User: A tryptophan sits almost at the end of the target chain, on a strand at the binding site. The target is a serine hydrolase domain-containing protein from Pezizomycotina, possibly a single domain of it, and the binder is an 89-residue miniprotein.

Target: MRFLCLHGIGTNNKVLETQTAAMRAELSDEHTYDFVEGTIPWPKAPDLGPLFSDDDDYFSYFDPSGTLSLQRAISDLRRYIQVEGPFDGIIAFSQGATLASTFLLAEHGKLDRDQENYSSAFKCAIFLAAGYAWSFDALQNDEWVRVDKNSGLRIQIPTAHVWG

Starting binder: MKPKVTKELKKDDNGNPYLEIDIESDEGKIKNIIYGEENIDNLDEFKEVAEELQDEALDFLYEFTEVFFDLVESGEIDPESFKSDYEDF

How do they meet?

Model: The binder's third strand pairs with the target strand carrying that tryptophan, Trp163. Its first helix lies across the target's Met1, Met23, Leu27 and Ile126, and its tail reaches toward Phe93 and Phe127. All structures and outcomes here are model predictions, so experiments might show something different.

User: Would one anticipate weaker predicted binding with phenylalanine in place of Gln54, in the binder's first helix?

Model: No, much better binding is predicted. The glutamine has no lasting contact with the target, whereas the phenylalanine rests against the target's Pro158. Aromatic rings pair well with proline rings, which plausibly explains the gain. This mutant becomes the current lead.

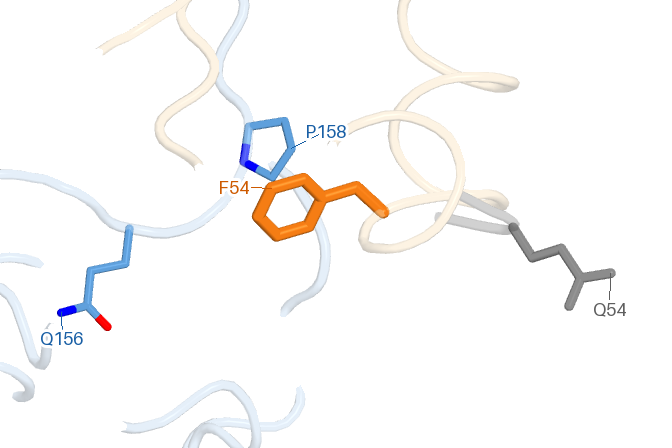
Phenylalanine in place of Gln54 near the target's Gln156 and Pro158, with the old side chain gray, the new one orange and target residues blue. Dashes in these pictures mark polar contacts in a single prediction; the text goes by what most predictions agree on, which may be fewer bonds.

User: In the model, does alanine in place of Phe82, in the binder's tail loop, tighten or loosen the complex?

Model: It loosens the modelled complex. The phenylalanine nestles among the target's Phe93, Leu128 and Trp163. Alanine gives up those contacts and makes a backbone hydrogen bond with the target's Ala129, apparently a poor trade for burying a large ring. Phe82 stays.

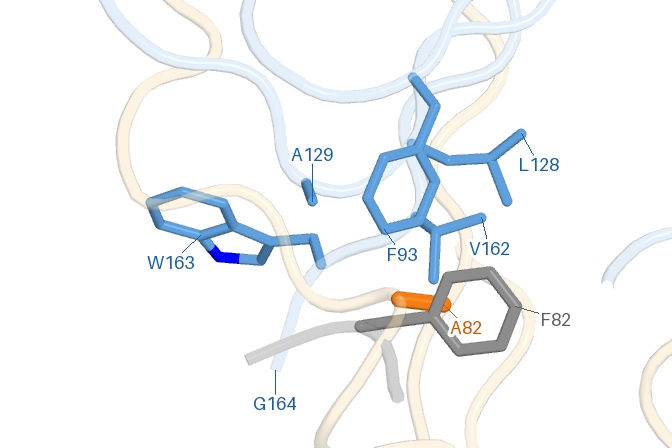
Alanine in place of Phe82, with the target's Phe93, Leu128, Ala129 and Trp163.

User: State whether leucine in place of Ser81, in the same loop, is predicted to be favourable or unfavourable.

Model: Favourable, by prediction. Both side chains only graze the target's Phe93, so direct contacts do not explain the gain. Leu81 joins Phe54 in the current lead.

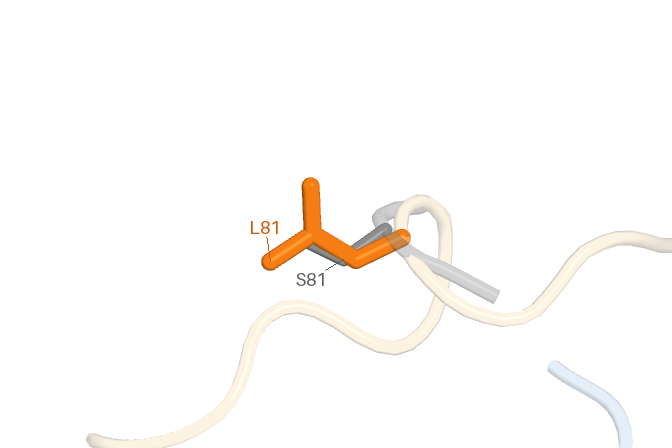
Leucine in place of Ser81, with no target residue close enough to be drawn.

User: Might leucine in place of Ala57, in the binder's first helix, be expected to bind more poorly?

Model: Yes, much poorer binding is expected. Alanine sits against the target's Lys123 and Pro158. Leucine also reaches the target's Met1, but the binder's neighbouring Glu56 loses both its contact with Met1 and its salt bridge to Lys123. The extra bulk probably disturbs a close fit, so Ala57 stays.

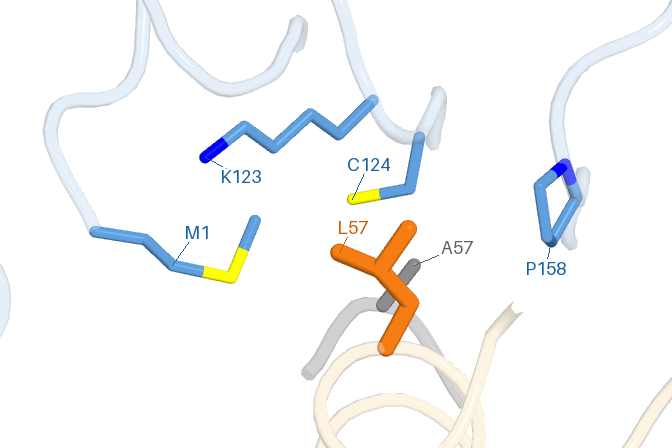
Leucine in place of Ala57, with the target's Met1, Lys123 and Pro158.

User: Take aspartate in place of Phe54 and isoleucine in place of Phe60, both in that helix, plus phenylalanine in place of Tyr86 in the tail. Is that a predicted gain, a loss, or neutral?

Model: A large predicted loss. Aspartate abandons the target's Pro158. Phe60 spans the target's Met1, Phe3, Leu27, His31 and Ile126, and the smaller isoleucine no longer reaches Leu27 or Ile126. The binder's Phe86 meets the target's His161 and Trp163, where tyrosine had no stable contact. The lost nonpolar packing is a likely cause, though the effects cannot be separated. None of these mutations is kept.

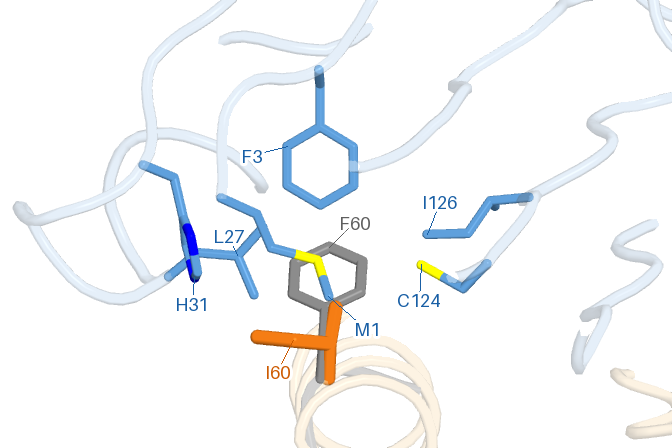
Isoleucine in place of Phe60, with the target's Met1, Phe3, Leu27, His31 and Ile126.

User: Would one anticipate weaker predicted binding with isoleucine in place of Asn32 and phenylalanine in place of Ile34, on the binder's third strand, plus lysine in place of Glu87 in its tail?

Model: No, better binding is predicted. Binder position 32 only brushes the target's Thr159 and Ala160 either way, and position 34 stays against Pro158. Glu87 has no lasting contact, while lysine lies along the target's Ala130, Gly131 and Tyr132 and hydrogen-bonds to the Ala130 backbone. That suits a long side chain with a donor at its tip, but no single mutation can take the credit. All three enter the current lead.

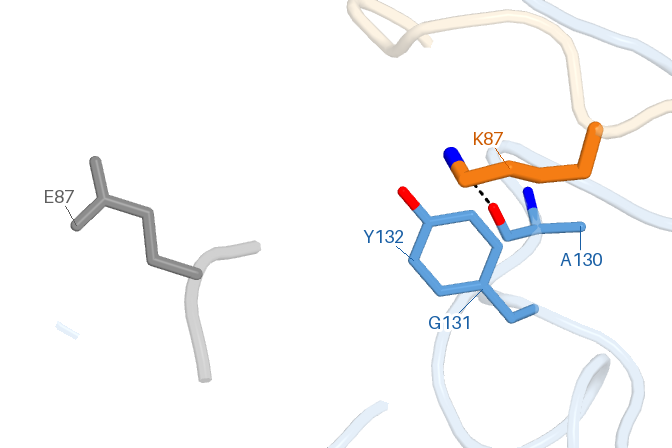
Lysine in place of Glu87, with the target's Ala130, Gly131 and Tyr132.

User: Does the modelled complex tighten or loosen with glutamate in place of Asp22 on the binder's second strand, leucine in place of Ala57 in the helix, and tyrosine in place of Phe89 at the tail's end?

Model: It loosens greatly in the model. Either acid only skims the target's Trp163. Tyrosine keeps most of phenylalanine's contacts, including the target's Phe127 and Ile155, and adds hydrogen bonds to the Gly131 and Ile155 backbones. Leucine shifts from the target's Lys123 toward Cys124 and Pro158, and the binder's Glu56 again loses its salt bridge. Leu57 is the likeliest cause, given its effect alone, so tyrosine's own effect remains unknown. The current lead is unchanged.

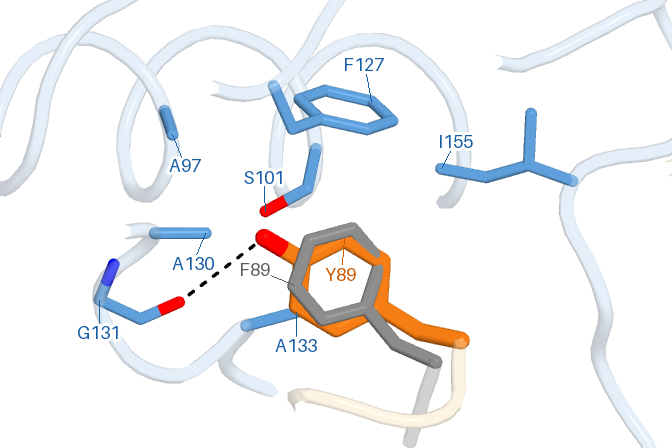
Tyrosine in place of Phe89, with the target's Ser101, Phe127, Gly131 and Ile155.

User: Is phenylalanine in place of Asp12, on the binder's first strand, predicted to be favourable or unfavourable?

Model: The prediction is unfavourable. Aspartate lies just within reach of the target's Arg154, while phenylalanine leans on both Arg154 and Lys149. The binder's Phe82 also loses touch with the target's Trp163. An acid may suit these positively charged neighbours better than a ring does. Asp12 stays.

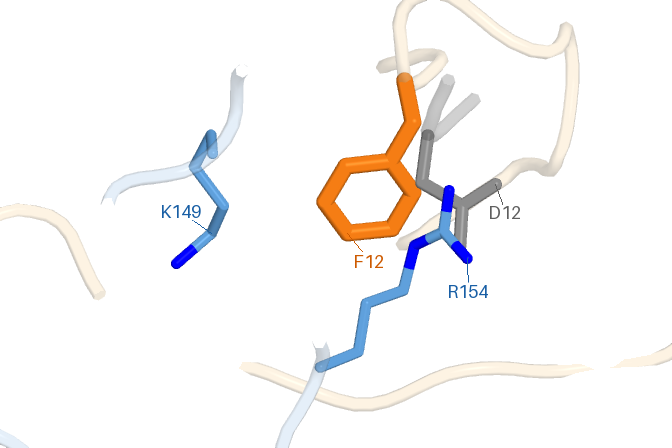
Phenylalanine in place of Asp12, with the target's Lys149 and Arg154.

User: Might alanine in place of Val67, in the binder's first helix, be expected to weaken binding?

Model: No, similar binding is expected. Alanine retains valine's contacts with the target's Met23 and Glu26 but falls short of Leu27, and the binder's Asp70 comes near the like-charged Glu26. Neither change seems to cost much. With no gain, the current lead keeps valine.

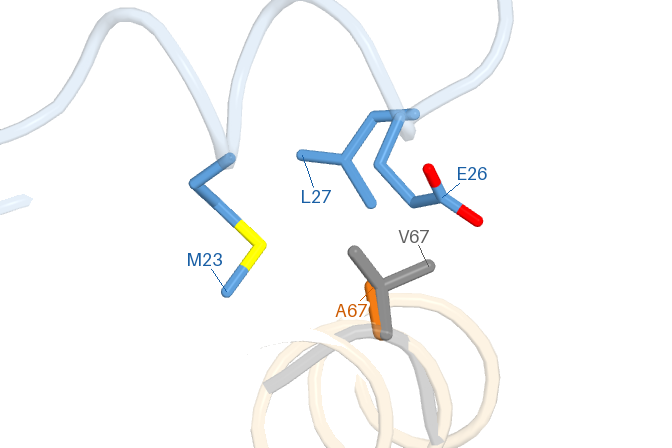
Alanine in place of Val67, with the target's Met23, Glu26 and Leu27.

User: Label serine in place of Lys29, on the binder's third strand, as a predicted gain, loss, or neutral.

Model: Neutral, by prediction. Both residues touch the target's Trp163 and form a backbone hydrogen bond with it. Strand pairing uses main-chain atoms, which probably explains why the long side chain is dispensable. The mutation is not carried forward.

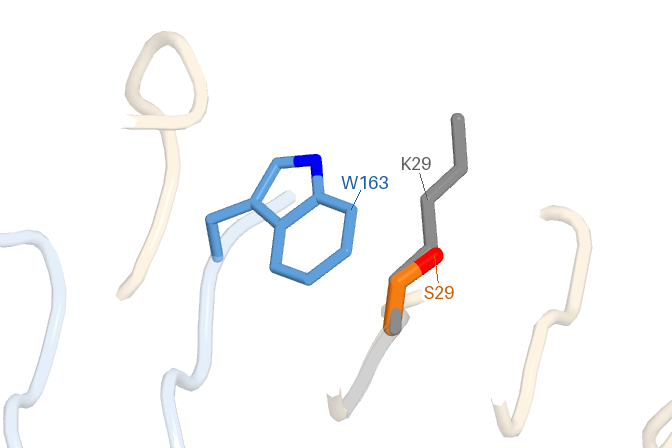
Serine in place of Lys29, beside the target's Trp163.

User: Would one anticipate weaker predicted binding with aspartate in place of Ile30, next along that strand?

Model: Yes, the predicted binding is far weaker. Isoleucine lies against the target's Val162. Aspartate stays there and adds a hydrogen bond to the target's His161 backbone, but it puts a charge against a nonpolar side chain. Shedding its water probably costs more than the bond repays, and aspartate is also a poor strand former. Ile30 stays.

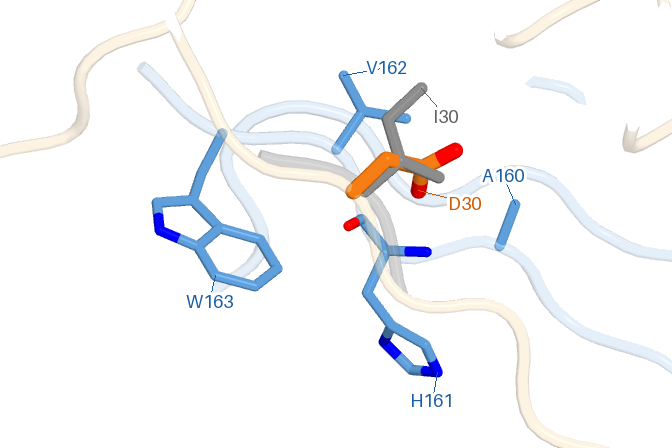
Aspartate in place of Ile30, with the target's His161, Val162 and Trp163.

User: In the model, do asparagine in place of Ile32 on that strand, aspartate in place of Phe54 in the helix, and glutamate in place of Asp85 in the tail tighten or loosen the complex?

Model: They loosen the modelled complex greatly. Binder position 32 remains marginal to the target's Thr159 and Ala160, and position 85 loses a faint touch with Trp163. Asp54 again gives up the target's Pro158, and the binder's Asp88 loses a salt bridge to the target's Lys149. Removing the Phe54 ring fits the earlier results, though the other mutations may contribute. All are dropped.

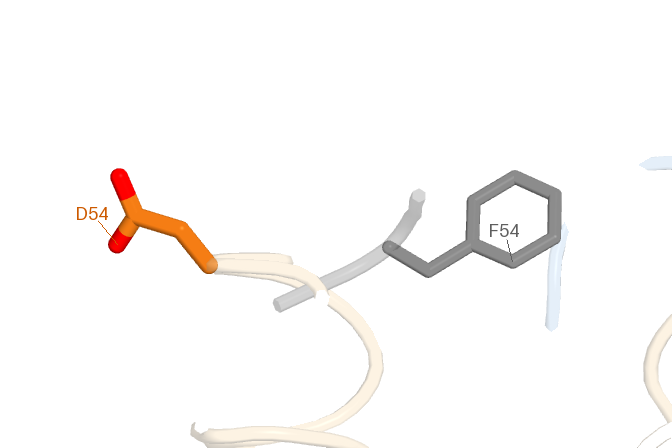
Aspartate in place of Phe54, with no target residue close enough to be drawn.

User: State whether glutamine in place of Glu63, in the binder's first helix, is predicted to be favourable or unfavourable.

Model: Neither; the prediction looks neutral. Glutamine still rests on the target's Leu27 but lacks glutamate's hydrogen bond to the Ser28 backbone. That bond and the negative charge therefore seem to matter little. The current lead keeps Glu63.

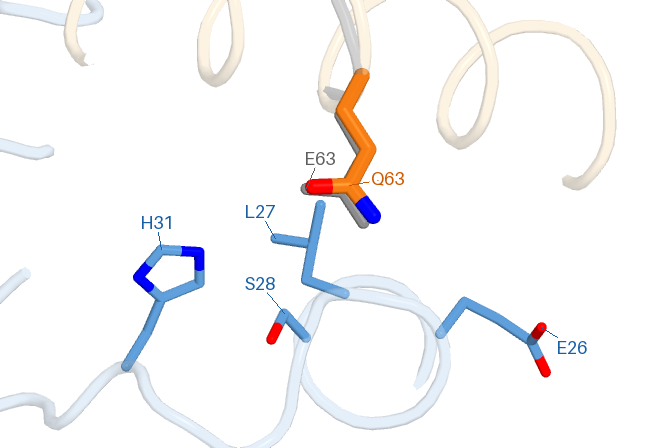
Glutamine in place of Glu63, with the target's Leu27, Ser28 and His31.

User: Might poorer binding be expected with arginine in place of Lys29 on the binder's strand, plus lysine in place of Glu63 and methionine in place of Phe64 in its helix?

Model: No, the expected binding is similar. Arginine preserves the pairing with the target's Trp163. Lysine loses the bond to the target's Ser28 and only grazes Glu26 and Leu27. Methionine keeps phenylalanine's contact with the target's Ile126 but not with Met23. These positions look tolerant, although opposing effects could cancel. The current lead stands.

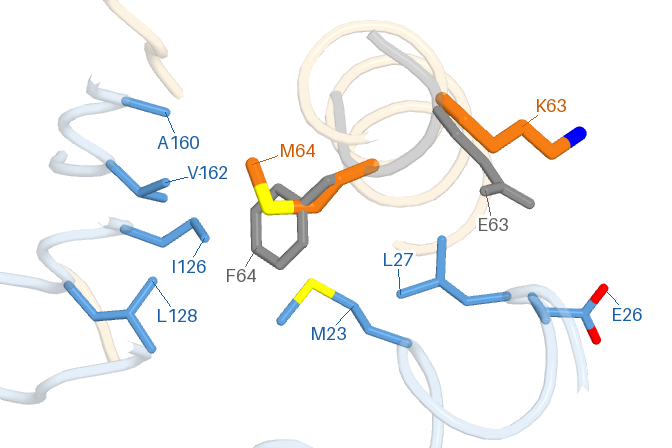
Methionine in place of Phe64 and lysine in place of Glu63, with the target's Met23, Glu26, Leu27 and Ile126.

User: Label isoleucine in place of Phe64, in the same helix, as a predicted gain, loss, or neutral.

Model: It is predicted to be neutral. Isoleucine trades the target's Met23 and Ile126 for Leu27, while the binder's Val67 loses touch with Leu27. Together with the methionine result, this suggests the broad nonpolar surface accepts several shapes. Phe64 stays.

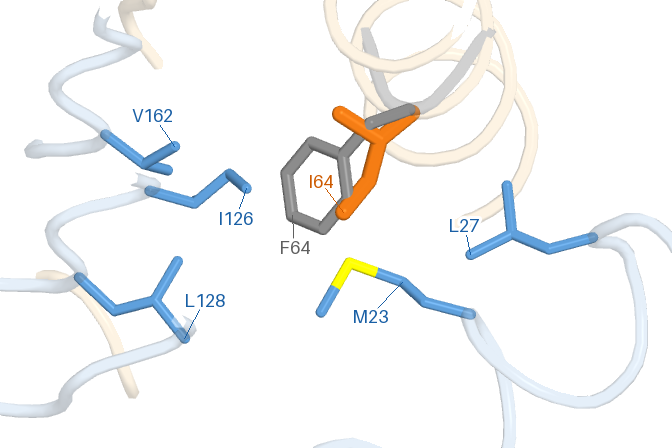
Isoleucine in place of Phe64, with the target's Met23, Leu27 and Ile126.

User: Which design comes out best overall?

Model: The one carrying Ile32, Phe34, Phe54, Leu81 and Lys87. It is predicted to bind far better than the starting binder, with a confidently modelled interface.

Its sequence: MKPKVTKELKKDDNGNPYLEIDIESDEGKIKIIFYGEENIDNLDEFKEVAEELFDEALDFLYEFTEVFFDLVESGEIDPELFKSDYKDF

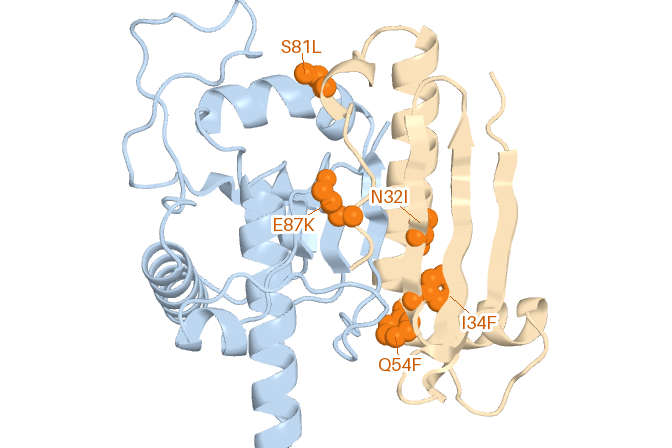
The whole final complex, with the target pale blue, the binder pale orange and side chains that differ from the start as orange spheres.

User: What does this target want from a binder?

Model: The predictions favor a strand, a helix and a tail working together. The binder's strand pairs through its backbone with the target's Thr159, His161 and Trp163, and needs a nonpolar residue at 30, facing the target's Val162. In the helix, they favor an aromatic ring at 54 against the target's Pro158 and a small residue at 57, leaving Glu56 its salt bridge to the target's Lys123. The binder's Phe60 and Leu61 cover much nonpolar surface, though neither is tested alone.

In the tail, they favor a large ring at 82 by the target's Phe93 and Leu128, and leucine at 81 for reasons that remain unclear. The binder's Phe89 sits against the target's Phe127 and Ile155. Lys87 is favored only as a group with Ile32 and Phe34.

Binder positions 29, 63, 64 and 67 tolerate the changes tried, all of them nonpolar at the last two. The predictions argue against aspartate at 30 and probably 54, extra bulk at 57, shrinking 82, and replacing the acid at 12 with a ring.